Client: Which surface of the target does the binder cover?

Consultant: The target is a bacterial acylphosphatase, and the binder, a nanobody, covers one helix and the neighbouring strands. All structures and binding effects here are computed, so however plausible, they remain unmeasured.

Client: These are the sequences, numbered sequentially along each chain.

Target: MLALRFTIQGRVQGVGFRYFVLHHARQLGVKGFVKNLPDGSVLVEAVGNEESVYSLMDLCRQGPPRARITGFLVNDALYTDYEDFIIK

Starting nanobody: QVQLVESGGGSVQAGGSLRLSCAASGSISSFFYMGWFRQAPGKEREGVAALSTRSGITYYADSVKGRFTVSLDNAKNTVYLQMNSLKPEDTALYYCAASSGYNVDVLDPSSVDYWGQGTQVTVSA

Predicted structure:
């Protein structure tokens, strides 16, 4: 089990990013959340098996077609027993 | 100790194709990303293509998207770069590269932990 937090910077809000993350997280069986932050970035917290969490990380690095990513920060997250993956 | 050995470079006319190979010593499971960088004379080394050894997800520089394909053969510990529709601008010394970390800018040379010796690709007009 792995818990990571991704902070995604750039033109990343209003481009379908949160639904992109939700779709892939559910396909991978990753739990957690995605939300828009007030500074214009997107925050993802991902908890699941290592391979699935790393796959979601790489998908988020690419983003949906209309996103323009200028920064991508990865940090350890506290393990939280999420039941699902949600948009906050 | 890690060694990366490139092969498959050469000269080709514009519009042609080449396939580069990179054999890695030991298991590639210790690397998180593997891929290809290039350096033209007088220019800085730049990322071309890479893949995650864990997810299989691939990354490409905009200049090569649709023309180049990076792939991995785990059984042979070998990463390939298929280069199609080559242009004179693709002329460069091509380096195999590997990174052991996941918290990196994948196509940034500063993220690379291990470099190969390089193989020359020359594309004539």
């Amino acid at each position: 089990m792995l818990a990571l937090r991704f902070t995604i910077q750039g033109r990343v809000q209003g481009v379908g990013f949160r639904y992109f993350v939700l779709h892939h997280a559910r396909q991978l069986g990753v739990k957690g959340f995605v939300k828009n932050l007030p500074d214009g970035s997107v925050l993802v917290e991902a908890v699941g098996n290592e391979e699935s969490v790393y796959s979601l990380m790489d998908l988020c690095r690419q983003g949906p077609p209309r996103a323009r990513i200028t920064g991508f920060l990865v940090n350890d997250a506290l393990y939280t027993d999420y039941e699902d993956f949600i948009i906050k | 100790q890690v060694q990366l050995v490139e092969s498959g470079g050469g000269s080709v006319q514009a519009g042609g194709s080449l396939r580069l190979s990179c054999a890695a010593s030991g298991s590639i499971s210790s690397f998180f990303y593997m891929g290809w960088f290039r350096q033209a004379p007088g220019k800085e080394r730049e990322g071309v293509a890479a893949l995650s050894t864990r997810s299989g997800i691939t990354y490409y520089a905009d200049s090569v998207k649709g023309r180049f394909t990076v792939s991995l053969d785990n059984a042979k510990n070998t990463v390939y770069l298929q280069m199609n529709s080559l242009k004179p601008e693709d002329t460069a010394l091509y380096y195999c590269a590997a990174s052991s970390g996941y918290n990196v800018d994948v196509l940034d040379p500063s993220s690379v932990d291990y470099w190969g010796q390089g193989t020359q690709v020359t594309v004539s007009a």

Each design changes the parent, meaning the best nanobody so far. What do V104L and D105F do in CDR3?

Consultant: V104's backbone hydrogen-bonds to target R61, while D105 has no steady contact. The pair is predicted to destabilize the complex. No reliable pose emerges, and neither change can be singled out.

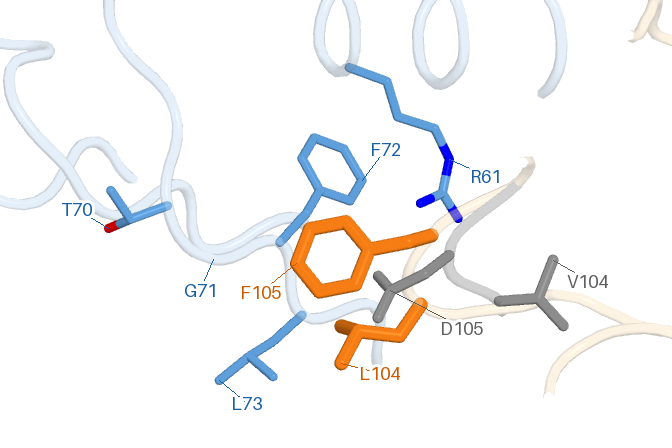
V104L and D105F overlaid on the parent's pose near target R61 and T70 to L73, with old side chains gray, new ones orange and target residues blue. Here and below, any dashes link polar atoms that lie close in one sampled model; the text follows the consensus of the predictions, so the two can differ.

Client: What about F32Q with Y102Q?

Consultant: F32 in CDR1 rests against target Y54 and M57. Y102 in CDR3 touches both, plus L4 and V74, and its backbone bonds to target R61. Predicted affinity is lower. The binding position is uncertain, but glutamines probably cover this hydrophobic patch poorly.

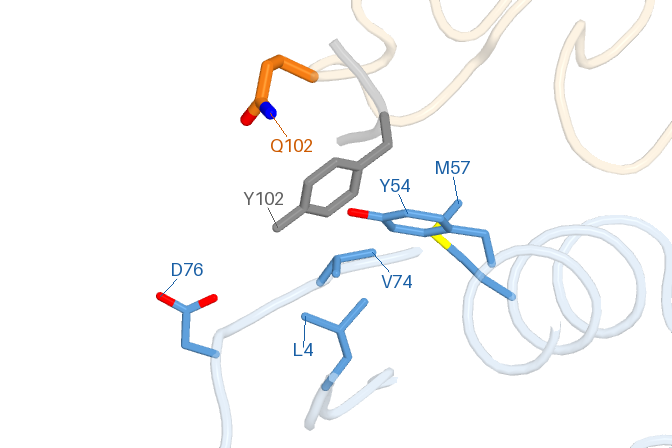
Y102Q overlaid on the parent's pose beside target L4, Y54, M57 and V74.

Client: And T58H with Y59R, in CDR2?

Consultant: T58's backbone bonds to target Q62, while Y59 bonds to target D58 and leans on R61. This is predicted to destabilize the complex. There is no dependable pose, though arginine might be repelled by target R61.

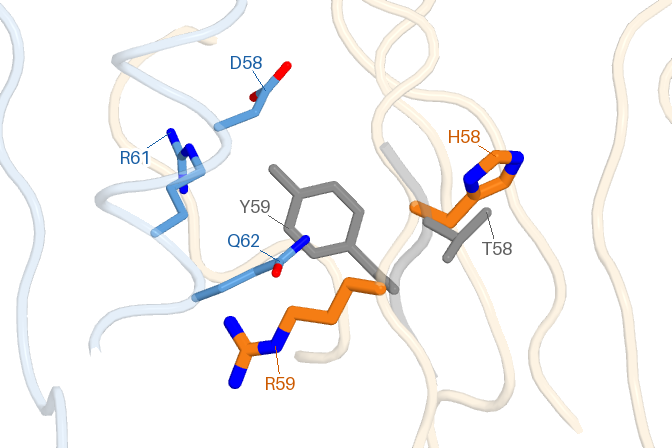
T58H and Y59R near target D58, R61 and Q62.

Client: What does V104L do alone?

Consultant: Valine's contact is that backbone bond to target R61. With leucine, predicted affinity is lower. The pose is unresolved, and the contacts offer no explanation.

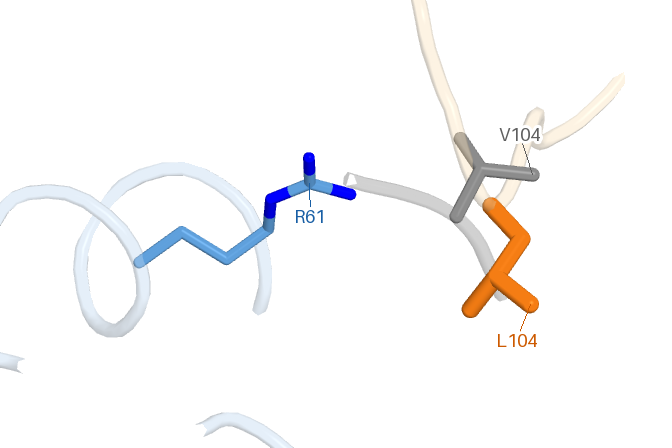
V104L beside target R61.

Client: How about S55G with V104T?

Consultant: Binder S55 in CDR2 touches the target's own S55 and bonds to its D58; V104 bonds to target R61. The changes are predicted to destabilize the complex. No clear pose results. Glycine lacks serine's hydroxyl, but threonine could also be responsible.

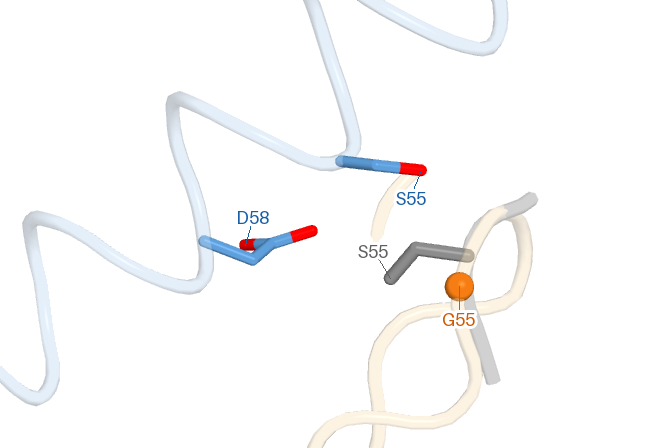
Binder S55G near target S55 and D58.

Client: And Y59W with D105F?

Consultant: Y59 meets target D58 and R61, whereas D105 has no lasting partner. Predicted affinity is much higher, making this the parent. W59 gives up a hydrogen bond but lies against target D58, R61 and Q62, and F105 reaches strand residues I69, T70 and G71. Binder Y33 also gains packing against target R61, and binder S55 against D58. The rings probably bury more surface, though their shares cannot be separated.

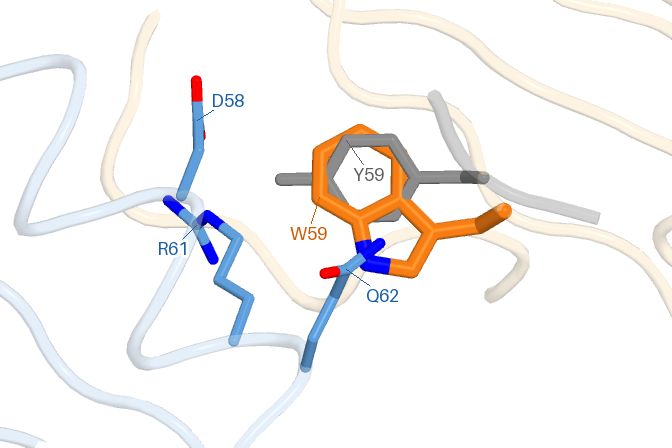
Y59W beside target D58, R61 and Q62.

Client: What does Y33F do in CDR1?

Consultant: Y33 both touches and hydrogen-bonds to target D58 and R61. Removing its hydroxyl is predicted to destabilize the complex greatly. F33 keeps only the packing against R61, and binder F105 loses target G71. The hydroxyl likely satisfies both charged groups.

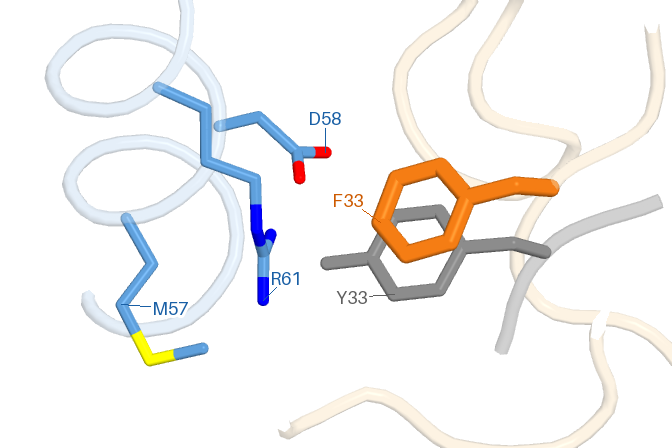
Y33F near target M57, D58 and R61.

Client: What about I57F with V106I?

Consultant: I57 in CDR2 sits against target D58, L59 and Q62, and V106 in CDR3 against R61. Together the changes are predicted to stabilize the complex, and both carry forward. The partners stay the same, so one or both larger side chains may simply fit more snugly.

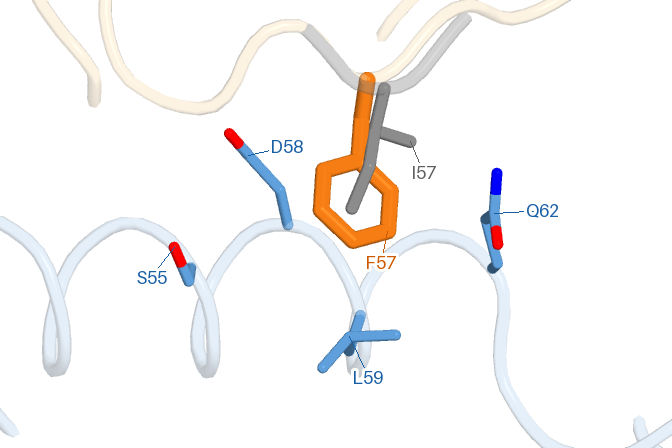
I57F beside target S55, D58, L59 and Q62.

Client: How does V104L fare in this parent?

Consultant: V104 still bonds through its backbone to target R61. Predicted affinity is lower with leucine. The bond survives, leaving the loss unexplained; valine's shape may suit the loop better.

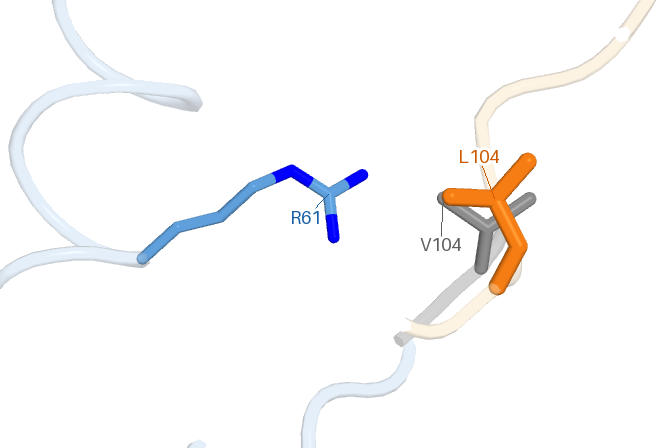
V104L next to target R61.

Client: And F32L with N103E?

Consultant: F32 touches target Y54, while N103 in CDR3 nestles against target V74 and bonds to its backbone. Predicted affinity is far lower. L32 still meets Y54, and E103 keeps the bond but loses the packing. Binder W59 leaves target R61, and binder S55 shifts its packing from target D58 to S55. Either change might loosen the fit.

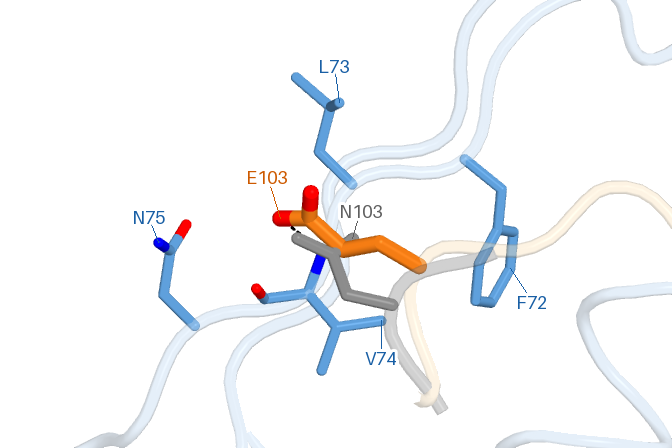
N103E beside target F72 to N75.

Client: What if F32L accompanies F57T?

Consultant: F32 rests on target Y54, and F57 on D58, L59 and Q62. This combination is predicted to destabilize the complex substantially. L32 keeps Y54, but T57 only grazes D58 and Q62. Binder Y102 loses target Y54, while binder S55 gains target S55. Shrinking either ring plausibly leaves the helix less covered.

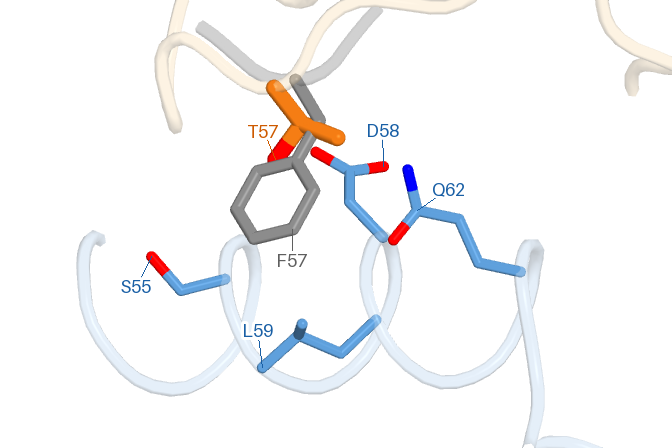
F57T near target S55, D58, L59 and Q62.

Client: What about W59N?

Consultant: W59 spans target D58, R61 and Q62. With asparagine, predicted affinity is much lower. No trustworthy pose remains; presumably a small amide cannot replace the broad ring.

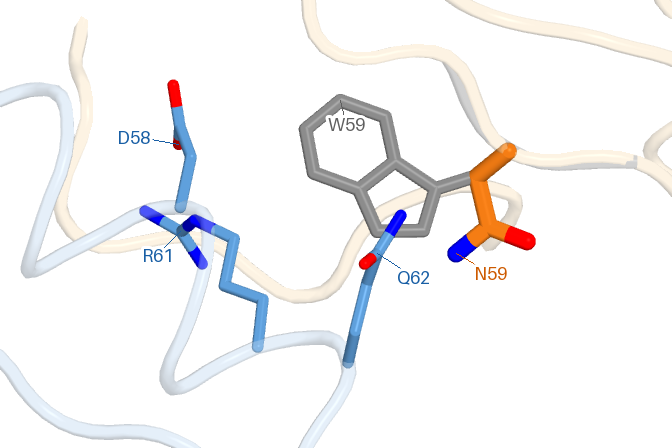
W59N overlaid on the parent's pose near target D58, R61 and Q62.

Client: And S55T on the binder?

Consultant: That serine touches and hydrogen-bonds to target D58. Threonine is predicted to stabilize the complex, so it joins the parent. It retains both interactions and also reaches target Y54, probably through its extra methyl group.

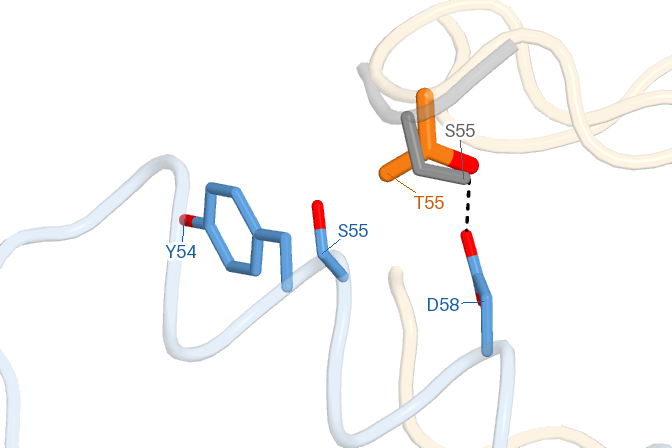
Binder S55T beside target Y54, S55 and D58.

Client: What does F57R do?

Consultant: F57 now lies against target D58 and L59. Arginine is predicted to destabilize the complex severely. Its placement is uncertain, but despite the nearby aspartate, a flexible, charged chain probably suits L59 poorly.

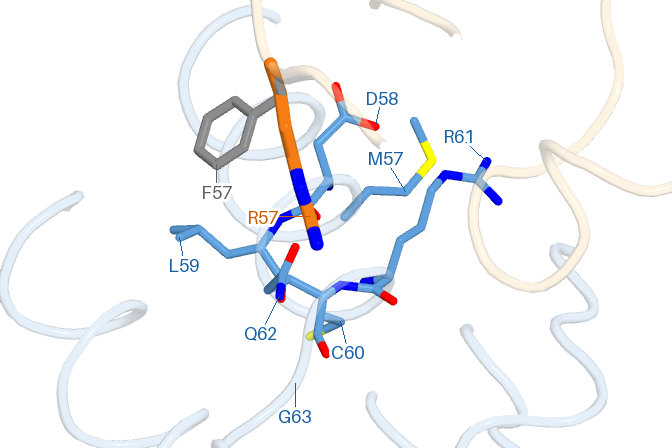
F57R overlaid on the parent's pose along target M57 to G63.

Client: How about I106G?

Consultant: I106 presses against target R61. Predicted affinity is far lower with glycine. No convincing pose appears; losing the side chain likely uncovers the arginine and makes the loop floppier.

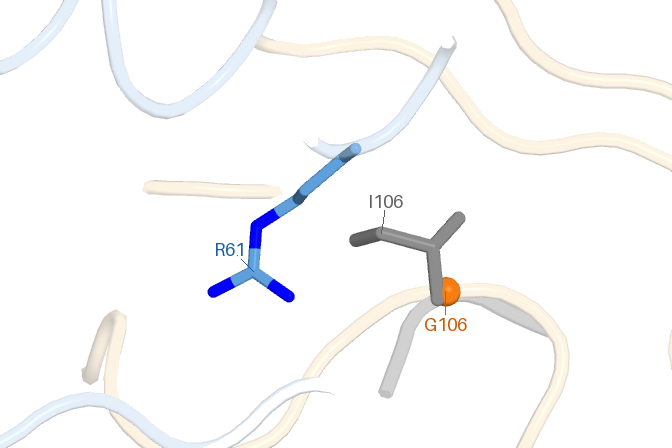
I106G beside target R61.

Client: And F32Y with I106V?

Consultant: F32 contacts target Y54, and I106 contacts R61. The pair is predicted to destabilize the complex strongly. Both contacts persist, so the cause is unclear: the added hydroxyl, the smaller valine or both could matter.

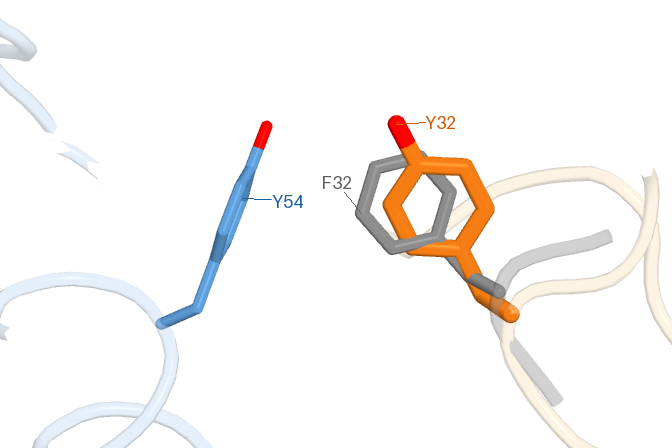
F32Y beside target Y54.

Client: Which design is best overall?

Consultant: The one carrying S55T, I57F, Y59W, D105F and V106I. Its predicted affinity is much higher than the starting nanobody's, and its interface is modelled with confidence.

Its sequence is: QVQLVESGGGSVQAGGSLRLSCAASGSISSFFYMGWFRQAPGKEREGVAALSTRTGFTWYADSVKGRFTVSLDNAKNTVYLQMNSLKPEDTALYYCAASSGYNVFILDPSSVDYWGQGTQVTVSA

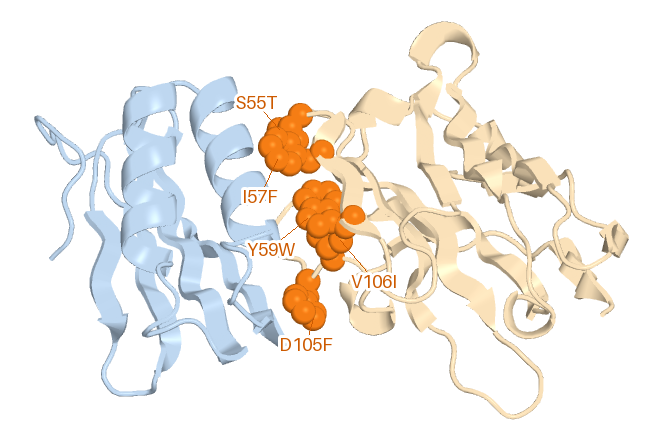
The whole final complex, with the target pale blue, the binder pale orange and side chains that differ from the start as orange spheres.

Client: So what does this target want from a binder?

Consultant: The predictions favor hydrogen bonds to target D58 and R61, surrounded by close packing. Binder Y33 bonds to both, S52 and T55 supply hydroxyls to D58, and the backbones of Y102 and V104 hold R61. Around these, the favored side chains are aromatic or branched and hydrophobic: F57 on target L59, W59 and I106 on R61, F32 on Y54, and Y102 across L4, Y54, M57 and V74. On the target's strands, binder N103 bonds to V74's backbone and F105 covers I69 to G71.

Single changes argue against removing the hydroxyl at binder position 33, or placing arginine at 57, asparagine at 59, leucine at 104 or glycine at 106. Replacing F32, Y102 or N103 also looks unfavorable in the predictions, though that evidence comes only from paired changes.